User: The target is a TetR family transcriptional regulator from Microbacteriaceae.

Target sequence: MLTHSLQSYLDSDFSSASGLRSNPRQDRSKQSLNVILRATADLIDESGYASVTTAEVAKRTGLAIGTVYRFFPDRIALMFGVYDHVLKGFLDIAVARLAESSPQSWQDSFATILTASAEARRTIPGYQSVHHRILGETGDSERYRERITGIGTAIAGELSTFGLPSSEEWVQHVTVAYELSLSLQRLAFDMSPSGDERLLGEAVSLPLRYLSEHLDEQG

Starting binder: MSAKDEVRVIKQEGRDVLPWLIRNARWELDQDGDATDGSYERFEEGKIEARALGAEFEALIEEILASDLEDDEMIDEADDLYQESANKIHDALS

Predicted complex (target, then binder):
Amino acid sequence: MLTHSLQSYLDSDFSSASGLRSNPRQDRSKQSLNVILRATADLIDESGYASVTTAEVAKRTGLAIGTVYRFFPDRIALMFGVYDHVLKGFLDIAVARLAESSPQSWQDSFATILTASAEARRTIPGYQSVHHRILGETGDSERYRERITGIGTAIAGELSTFGLPSSEEWVQHVTVAYELSLSLQRLAFDMSPSGDERLLGEAVSLPLRYLSEHLDEQG
Amino acid sequence: MSAKDEVRVIKQEGRDVLPWLIRNARWELDQDGDATDGSYERFEEGKIEARALGAEFEALIEEILASDLEDDEMIDEADDLYQESANKIHDALS
Repeated sequence: MLTHSLQSYLDSDFSSASGLRSNPRQDRSKQSLNVILRATADLIDESGYASVTTAEVAKRTGLAIGTVYRFFPDRIALMFGVYDHVLKGFLDIAVARLAESSPQSWQDSFATILTASAEARRTIPGYQSVHHRILGETGDSERYRERITGIGTAIAGELSTFGLPSSEEWVQHVTVAYELSLSLQRLAFDMSPSGDERLLGEAVSLPLRYLSEHLDEQG
Repeated sequence: MSAKDEVRVIKQEGRDVLPWLIRNARWELDQDGDATDGSYERFEEGKIEARALGAEFEALIEEILASDLEDDEMIDEADDLYQESANKIHDALS
């Protein structure tokens, strides 16, 4: 099992929407991709996940509809592209917060990451809606699981610097703890636009208690 | 990659975009609260037209591949045809 970090996961090409251009137009293709993803995230935030169409994205960006379909062959591909876009935003925040705070314990490290996830949900356009709807809209549970497992592995790598396990079973526990936090965060933001403070507190404390109990059982 | 290789990539993109446009148009129809049985019948007719437009695009791309156009012009013409075809197919399915 390879040890990962949030930075190494962020640096990886976990997005499946990478362009295939190999000529002088490669930079324009990457620019168009980013423009499409940002516009889609903004439209989701403004109009709701269910109401955004590829035609509206083309109109918002000024790109021809054929150009949008060149990158994203259908709505499912587009919405997963946006999901990966906001996920990268979360990873940027988490890496920054870990560097700023230099946590001295695995508990503080994990709490910093989970708090960064809530910050991302509050601050990145479209984040709450895409996270809330992606499985229900796409039905692509395998791709979603790959992302959650990738993040769980990266978090476990961060925690391993404090002597925590790196076994596959432990990575699964970390992944579950992360998913528990995401579930409580979704509810917190459903109940309040800024996130219900009690639920956000529990979105940190309950995953920490869950992992603590499993560390005691590793004996 | 040669100019003709790039045009062949564009040809494949046009072939791939057709089923994608059809799926998106069906999804939008299924979300339309005002859609009727007639709306679905027009969609079925639109699919026939969309497929004919796709075949026309492929034929026109082959004419470009057989032409004496310079490399940059060849790629630009193929891209223009792709964009025109995607727009026409989208309109036929709307």

Expert: Every structure and every effect on binding here is a computed prediction, not a measurement.

User: In the first trial, what does N87E do to binding?

Expert: It strengthens predicted binding, so E87 enters the parent sequence. Both side chains only graze the target's I65 from binder helix 3, so contacts don't explain the gain. Glutamate may simply suit a helix better than asparagine.

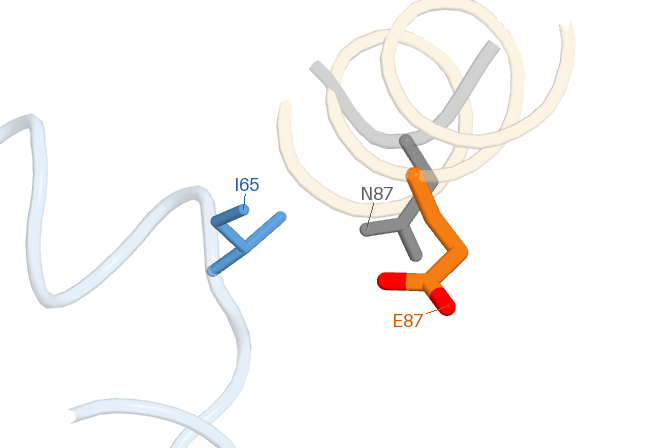
N87E beside the target's I65, with the old side chain gray, the new one orange and target residues blue. Throughout, dashed lines are the polar contacts of just the one model drawn; the discussion ignores those that don't recur across predictions.

User: How does H90D fare against the parent sequence?

Expert: It fares worse in the prediction, so H90 stays. Histidine rests against the target's I65, which aspartate hardly reaches. A short, charged group is probably a poor partner for that hydrophobic side chain.

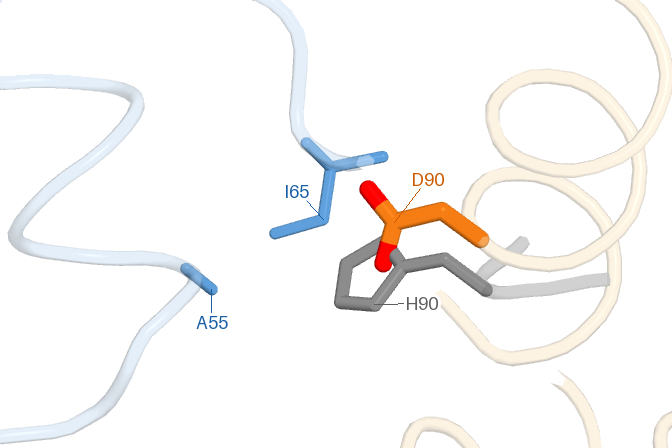
H90D with the target's A55 and I65.

User: What's the binding outcome of Y82Q?

Expert: A large predicted reduction, so Y82 stays. From helix 3, tyrosine lies against the target's G66 and R70 and hydrogen-bonds to the G66 backbone. With glutamine, no reliable bound arrangement emerges, suggesting that the ring and its hydroxyl anchor the interface.

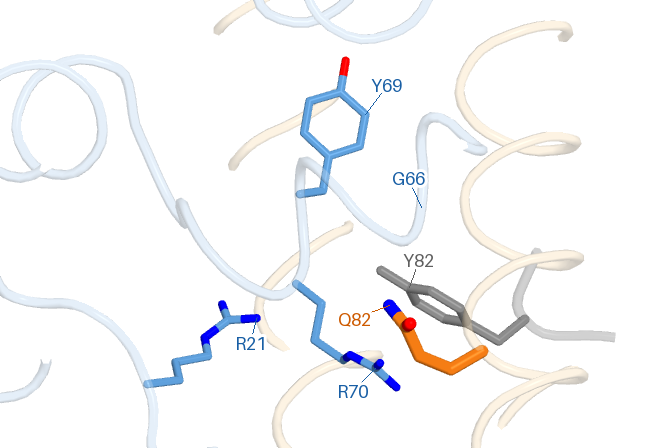
Y82Q with the target's R21, G66, Y69 and R70.

User: What does A86S do?

Expert: It weakens predicted binding and is dropped. Either residue just brushes the target's I65 and G66, though the binder's E13 loses contact with the target's R21. The cause is unclear, but serine is more polar and less favorable in a helix.

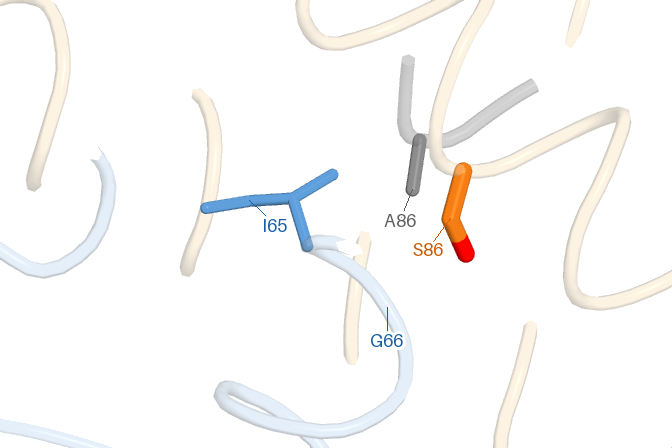
A86S with the target's I65 and G66.

User: How does L21I compare?

Expert: It is predicted to fare better and joins the parent sequence. Both residues meet the target's Y69 from binder helix 1. The binder's E13 loses contact with the target's R21, but its W20 gains contact with the target's D74 and hydrogen bonds to the backbone at Y69 and F72. Isoleucine's shape may help that neighboring tryptophan settle.

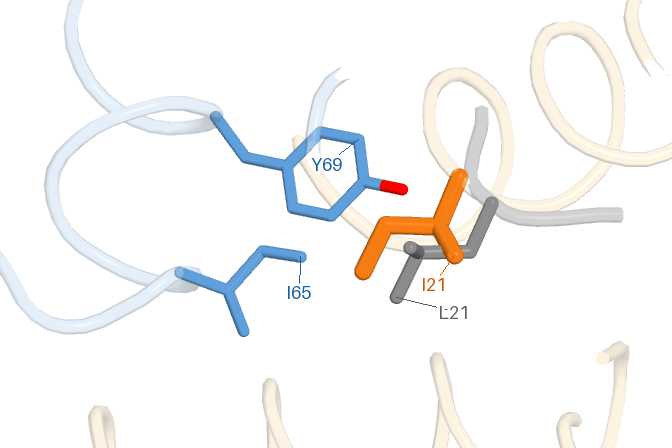
L21I with the target's I65 and Y69.

User: What's the outcome of H90L?

Expert: A reduction in predicted binding, so H90 is kept. In the current parent sequence, histidine touches the target's I65 and Y69 and hydrogen-bonds to Y69. Leucine keeps only the I65 contact, and the binder's W20 loses its bond to the Y69 backbone. Taken with H90D, this suggests the position needs both bulk and hydrogen bonding.

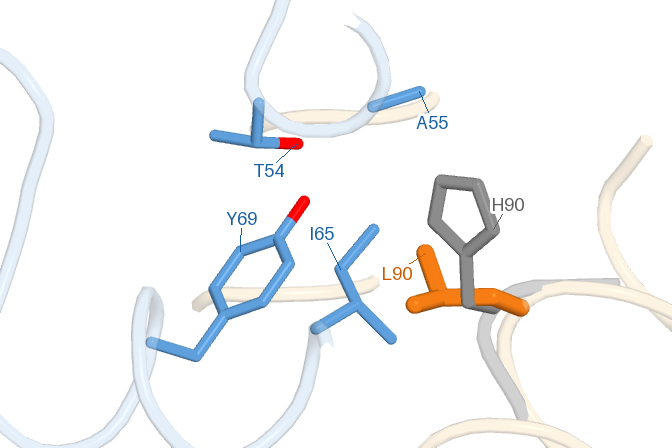
H90L with the target's T54, A55, I65 and Y69.

User: What does N24D do to binding?

Expert: It strengthens binding in the model and is carried forward. Asparagine, in helix 1, hydrogen-bonds to the target's T54, Y69 and R75, while aspartate keeps only its bond and contact with Y69. The binder's W20 loses its backbone bonds, but its E13 gains a salt bridge to the target's R21, and its R23 meets the target's D74. These mixed changes don't clearly explain the gain.

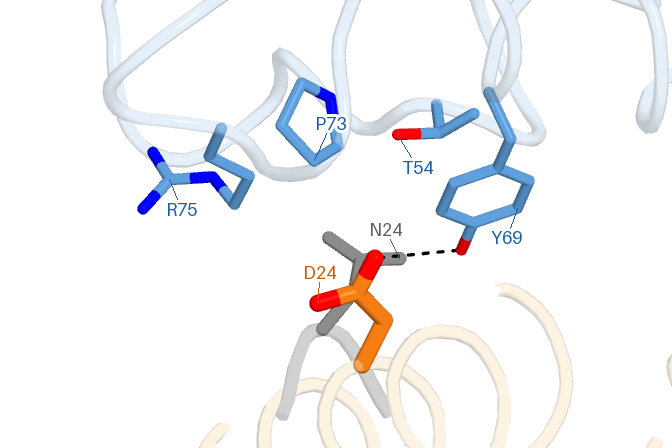
N24D with the target's T54, Y69, P73 and R75.

User: How does D24W fare?

Expert: About equally, by prediction, so D24 remains. Tryptophan gives up the hydrogen bond to the target's Y69 but spreads across T54, Y69, D74, R75 and L78 and bonds to the F72 backbone. The binder's W20 shifts from the target's Y69 to R70, so the gains and losses may cancel.

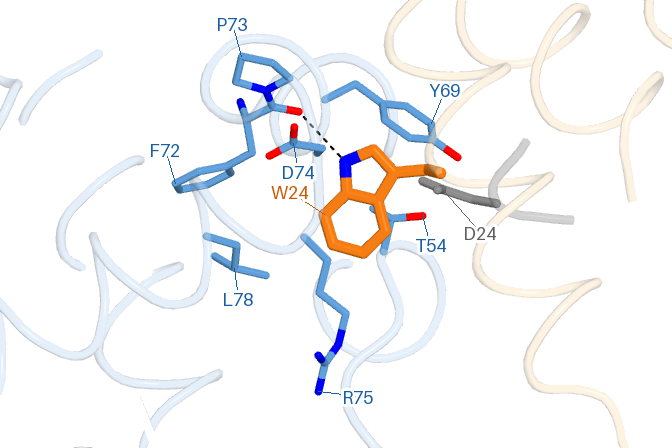
D24W with the target's T54, Y69, F72, P73, D74, R75 and L78.

User: What's the outcome of E6S?

Expert: A predicted reduction, so E6 stays. Neither residue holds a lasting target contact from this early part of helix 1. Farther along, the binder's W20 gains contacts while its R23 loses one with the target's D74. Any effect seems indirect.

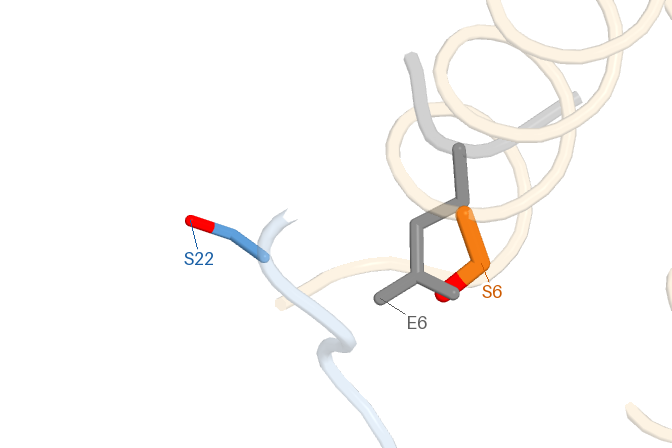
E6S with the target's S22.

User: What does E87L do?

Expert: Nothing notable: predicted binding holds steady, and E87 stays. Glutamate skims the target's A64 and I65, and leucine skims only I65, so a hydrophobic side chain apparently finds little to grip.

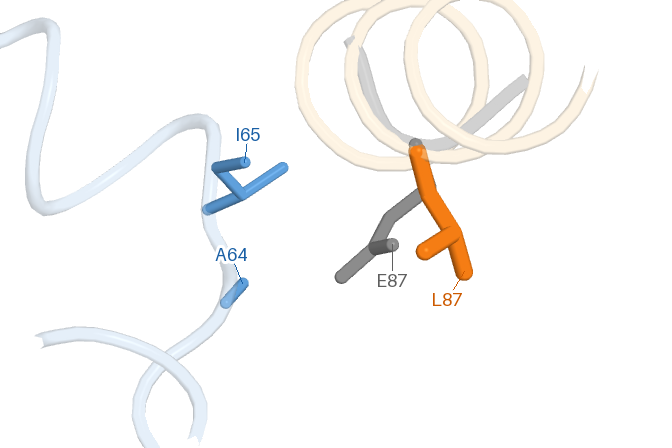
E87L with the target's A64 and I65.

User: How does V17F compare with the parent sequence?

Expert: It is predicted to fare worse and is set aside. Both residues lean on the target's Y69 from helix 1, so the contacts don't reveal why. The larger ring may fit less comfortably than compact valine.

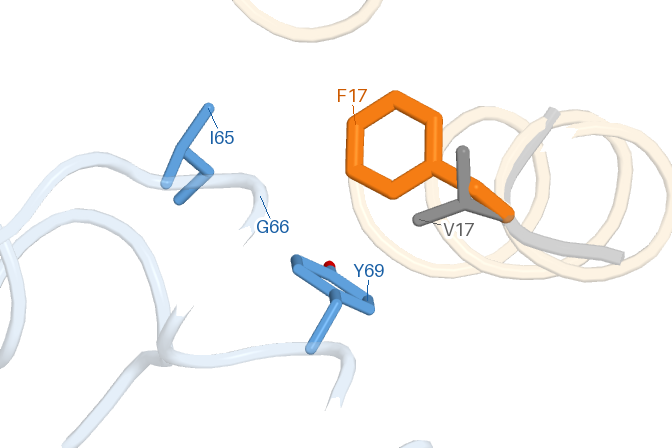
V17F with the target's I65, G66 and Y69.

User: What's the binding outcome of E87Q?

Expert: No meaningful predicted shift, so E87 remains. Glutamine loses the faint contact with the target's A64 and still grazes I65. The negative charge appears dispensable.

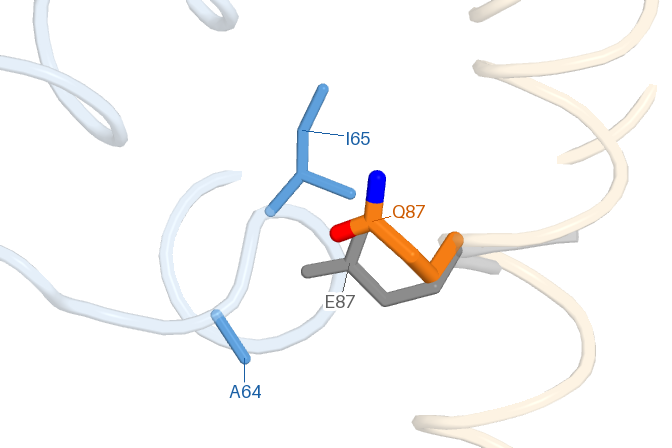
E87Q with the target's A64 and I65.

User: And what does E87K do?

Expert: Computed binding holds steady, and the parent sequence is unchanged. Lysine also grazes only the target's I65, and the binder's E13 loses its salt bridge to the target's R21. Glutamate, leucine, glutamine and lysine all favor helices more than asparagine does, which fits a structural role for this position.

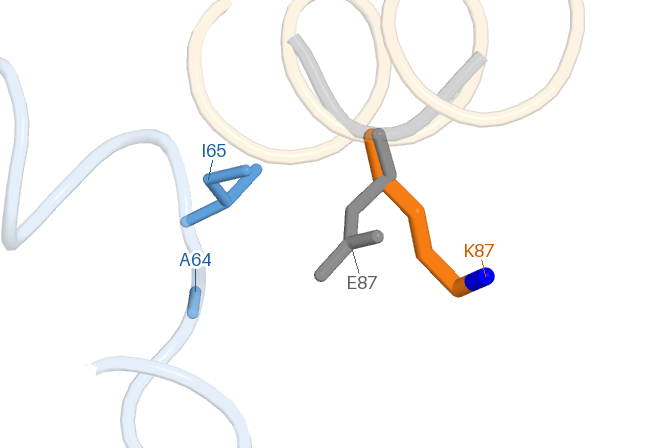
E87K with the target's A64 and I65.

User: How does I21P fare?

Expert: Far worse in the prediction, so I21 stays. Proline still touches the target's Y69, but the binder's E13 loses its bridge to the target's R21, and its R23 lets go of the target's P73 and D74. Despite new contacts nearby, proline probably distorts helix 1, since it cannot donate a backbone hydrogen bond.

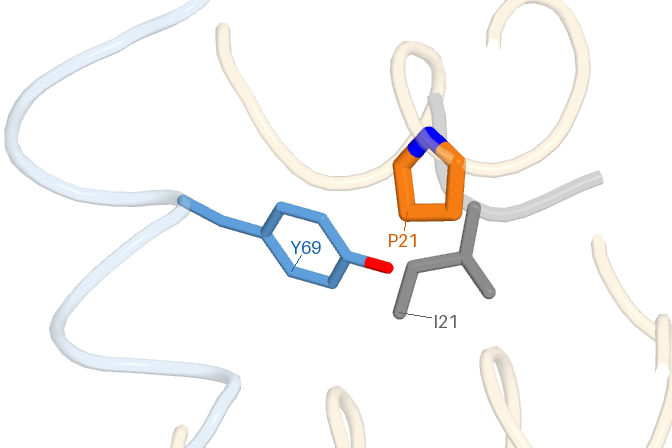
I21P with the target's Y69.

User: What's the outcome of Q83R?

Expert: No meaningful shift in predicted binding, so Q83 is retained. Glutamine, in helix 3, contacts the target's G66 and hydrogen-bonds to the side chain and backbone of T67. Arginine instead touches A64 and brings positive charge near R70. The binder's E13 loses its bridge to the target's R21, but a new one from the binder's D79 to the target's R25 may compensate.

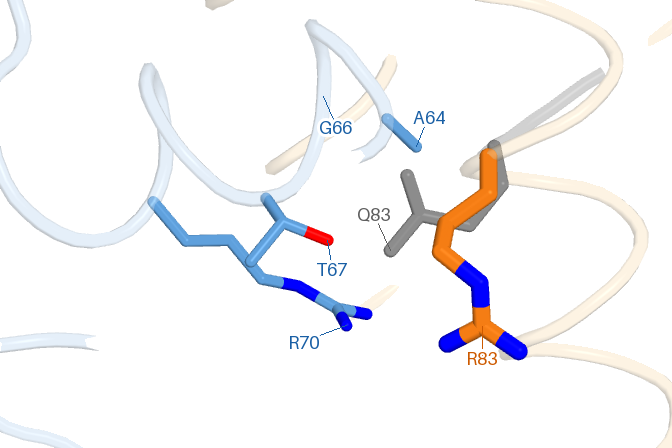
Q83R with the target's A64, G66, T67 and R70.

User: Which design is best overall?

Expert: The one carrying N87E, L21I and N24D, which is predicted to bind far better than the starting binder.

Final sequence: MSAKDEVRVIKQEGRDVLPWIIRDARWELDQDGDATDGSYERFEEGKIEARALGAEFEALIEEILASDLEDDEMIDEADDLYQESAEKIHDALS

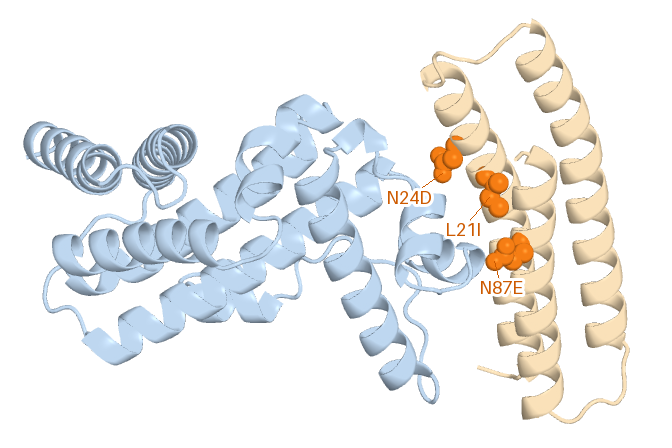
The final complex, with the target pale blue, the binder pale orange and side chains that differ from the start as orange spheres.

User: What does this target want from a binder?

Expert: The predictions favor surrounding the target's Y69 from helix 1 with compact hydrophobic V17 and I21, aromatic W20 and hydrogen-bonding D24, though tryptophan serves equally at position 24. On helix 3, they favor tyrosine at 82 against the target's G66 and R70, small alanine at 86, and histidine at 90 beside the target's I65. Position 83 accepts glutamine or arginine, and 87 accepts varied helix-friendly residues.

The binder's acidic E13, D76 and D79 pair with the target's R21, R25 and R70, and its W27 covers the target's A50, T53 and R75, though no trial edits these positions.

Above all, the predictions argue against glutamine at binder position 82 and proline at 21. They also disfavor phenylalanine at 17, serine at 6 or 86, and aspartate or leucine at 90.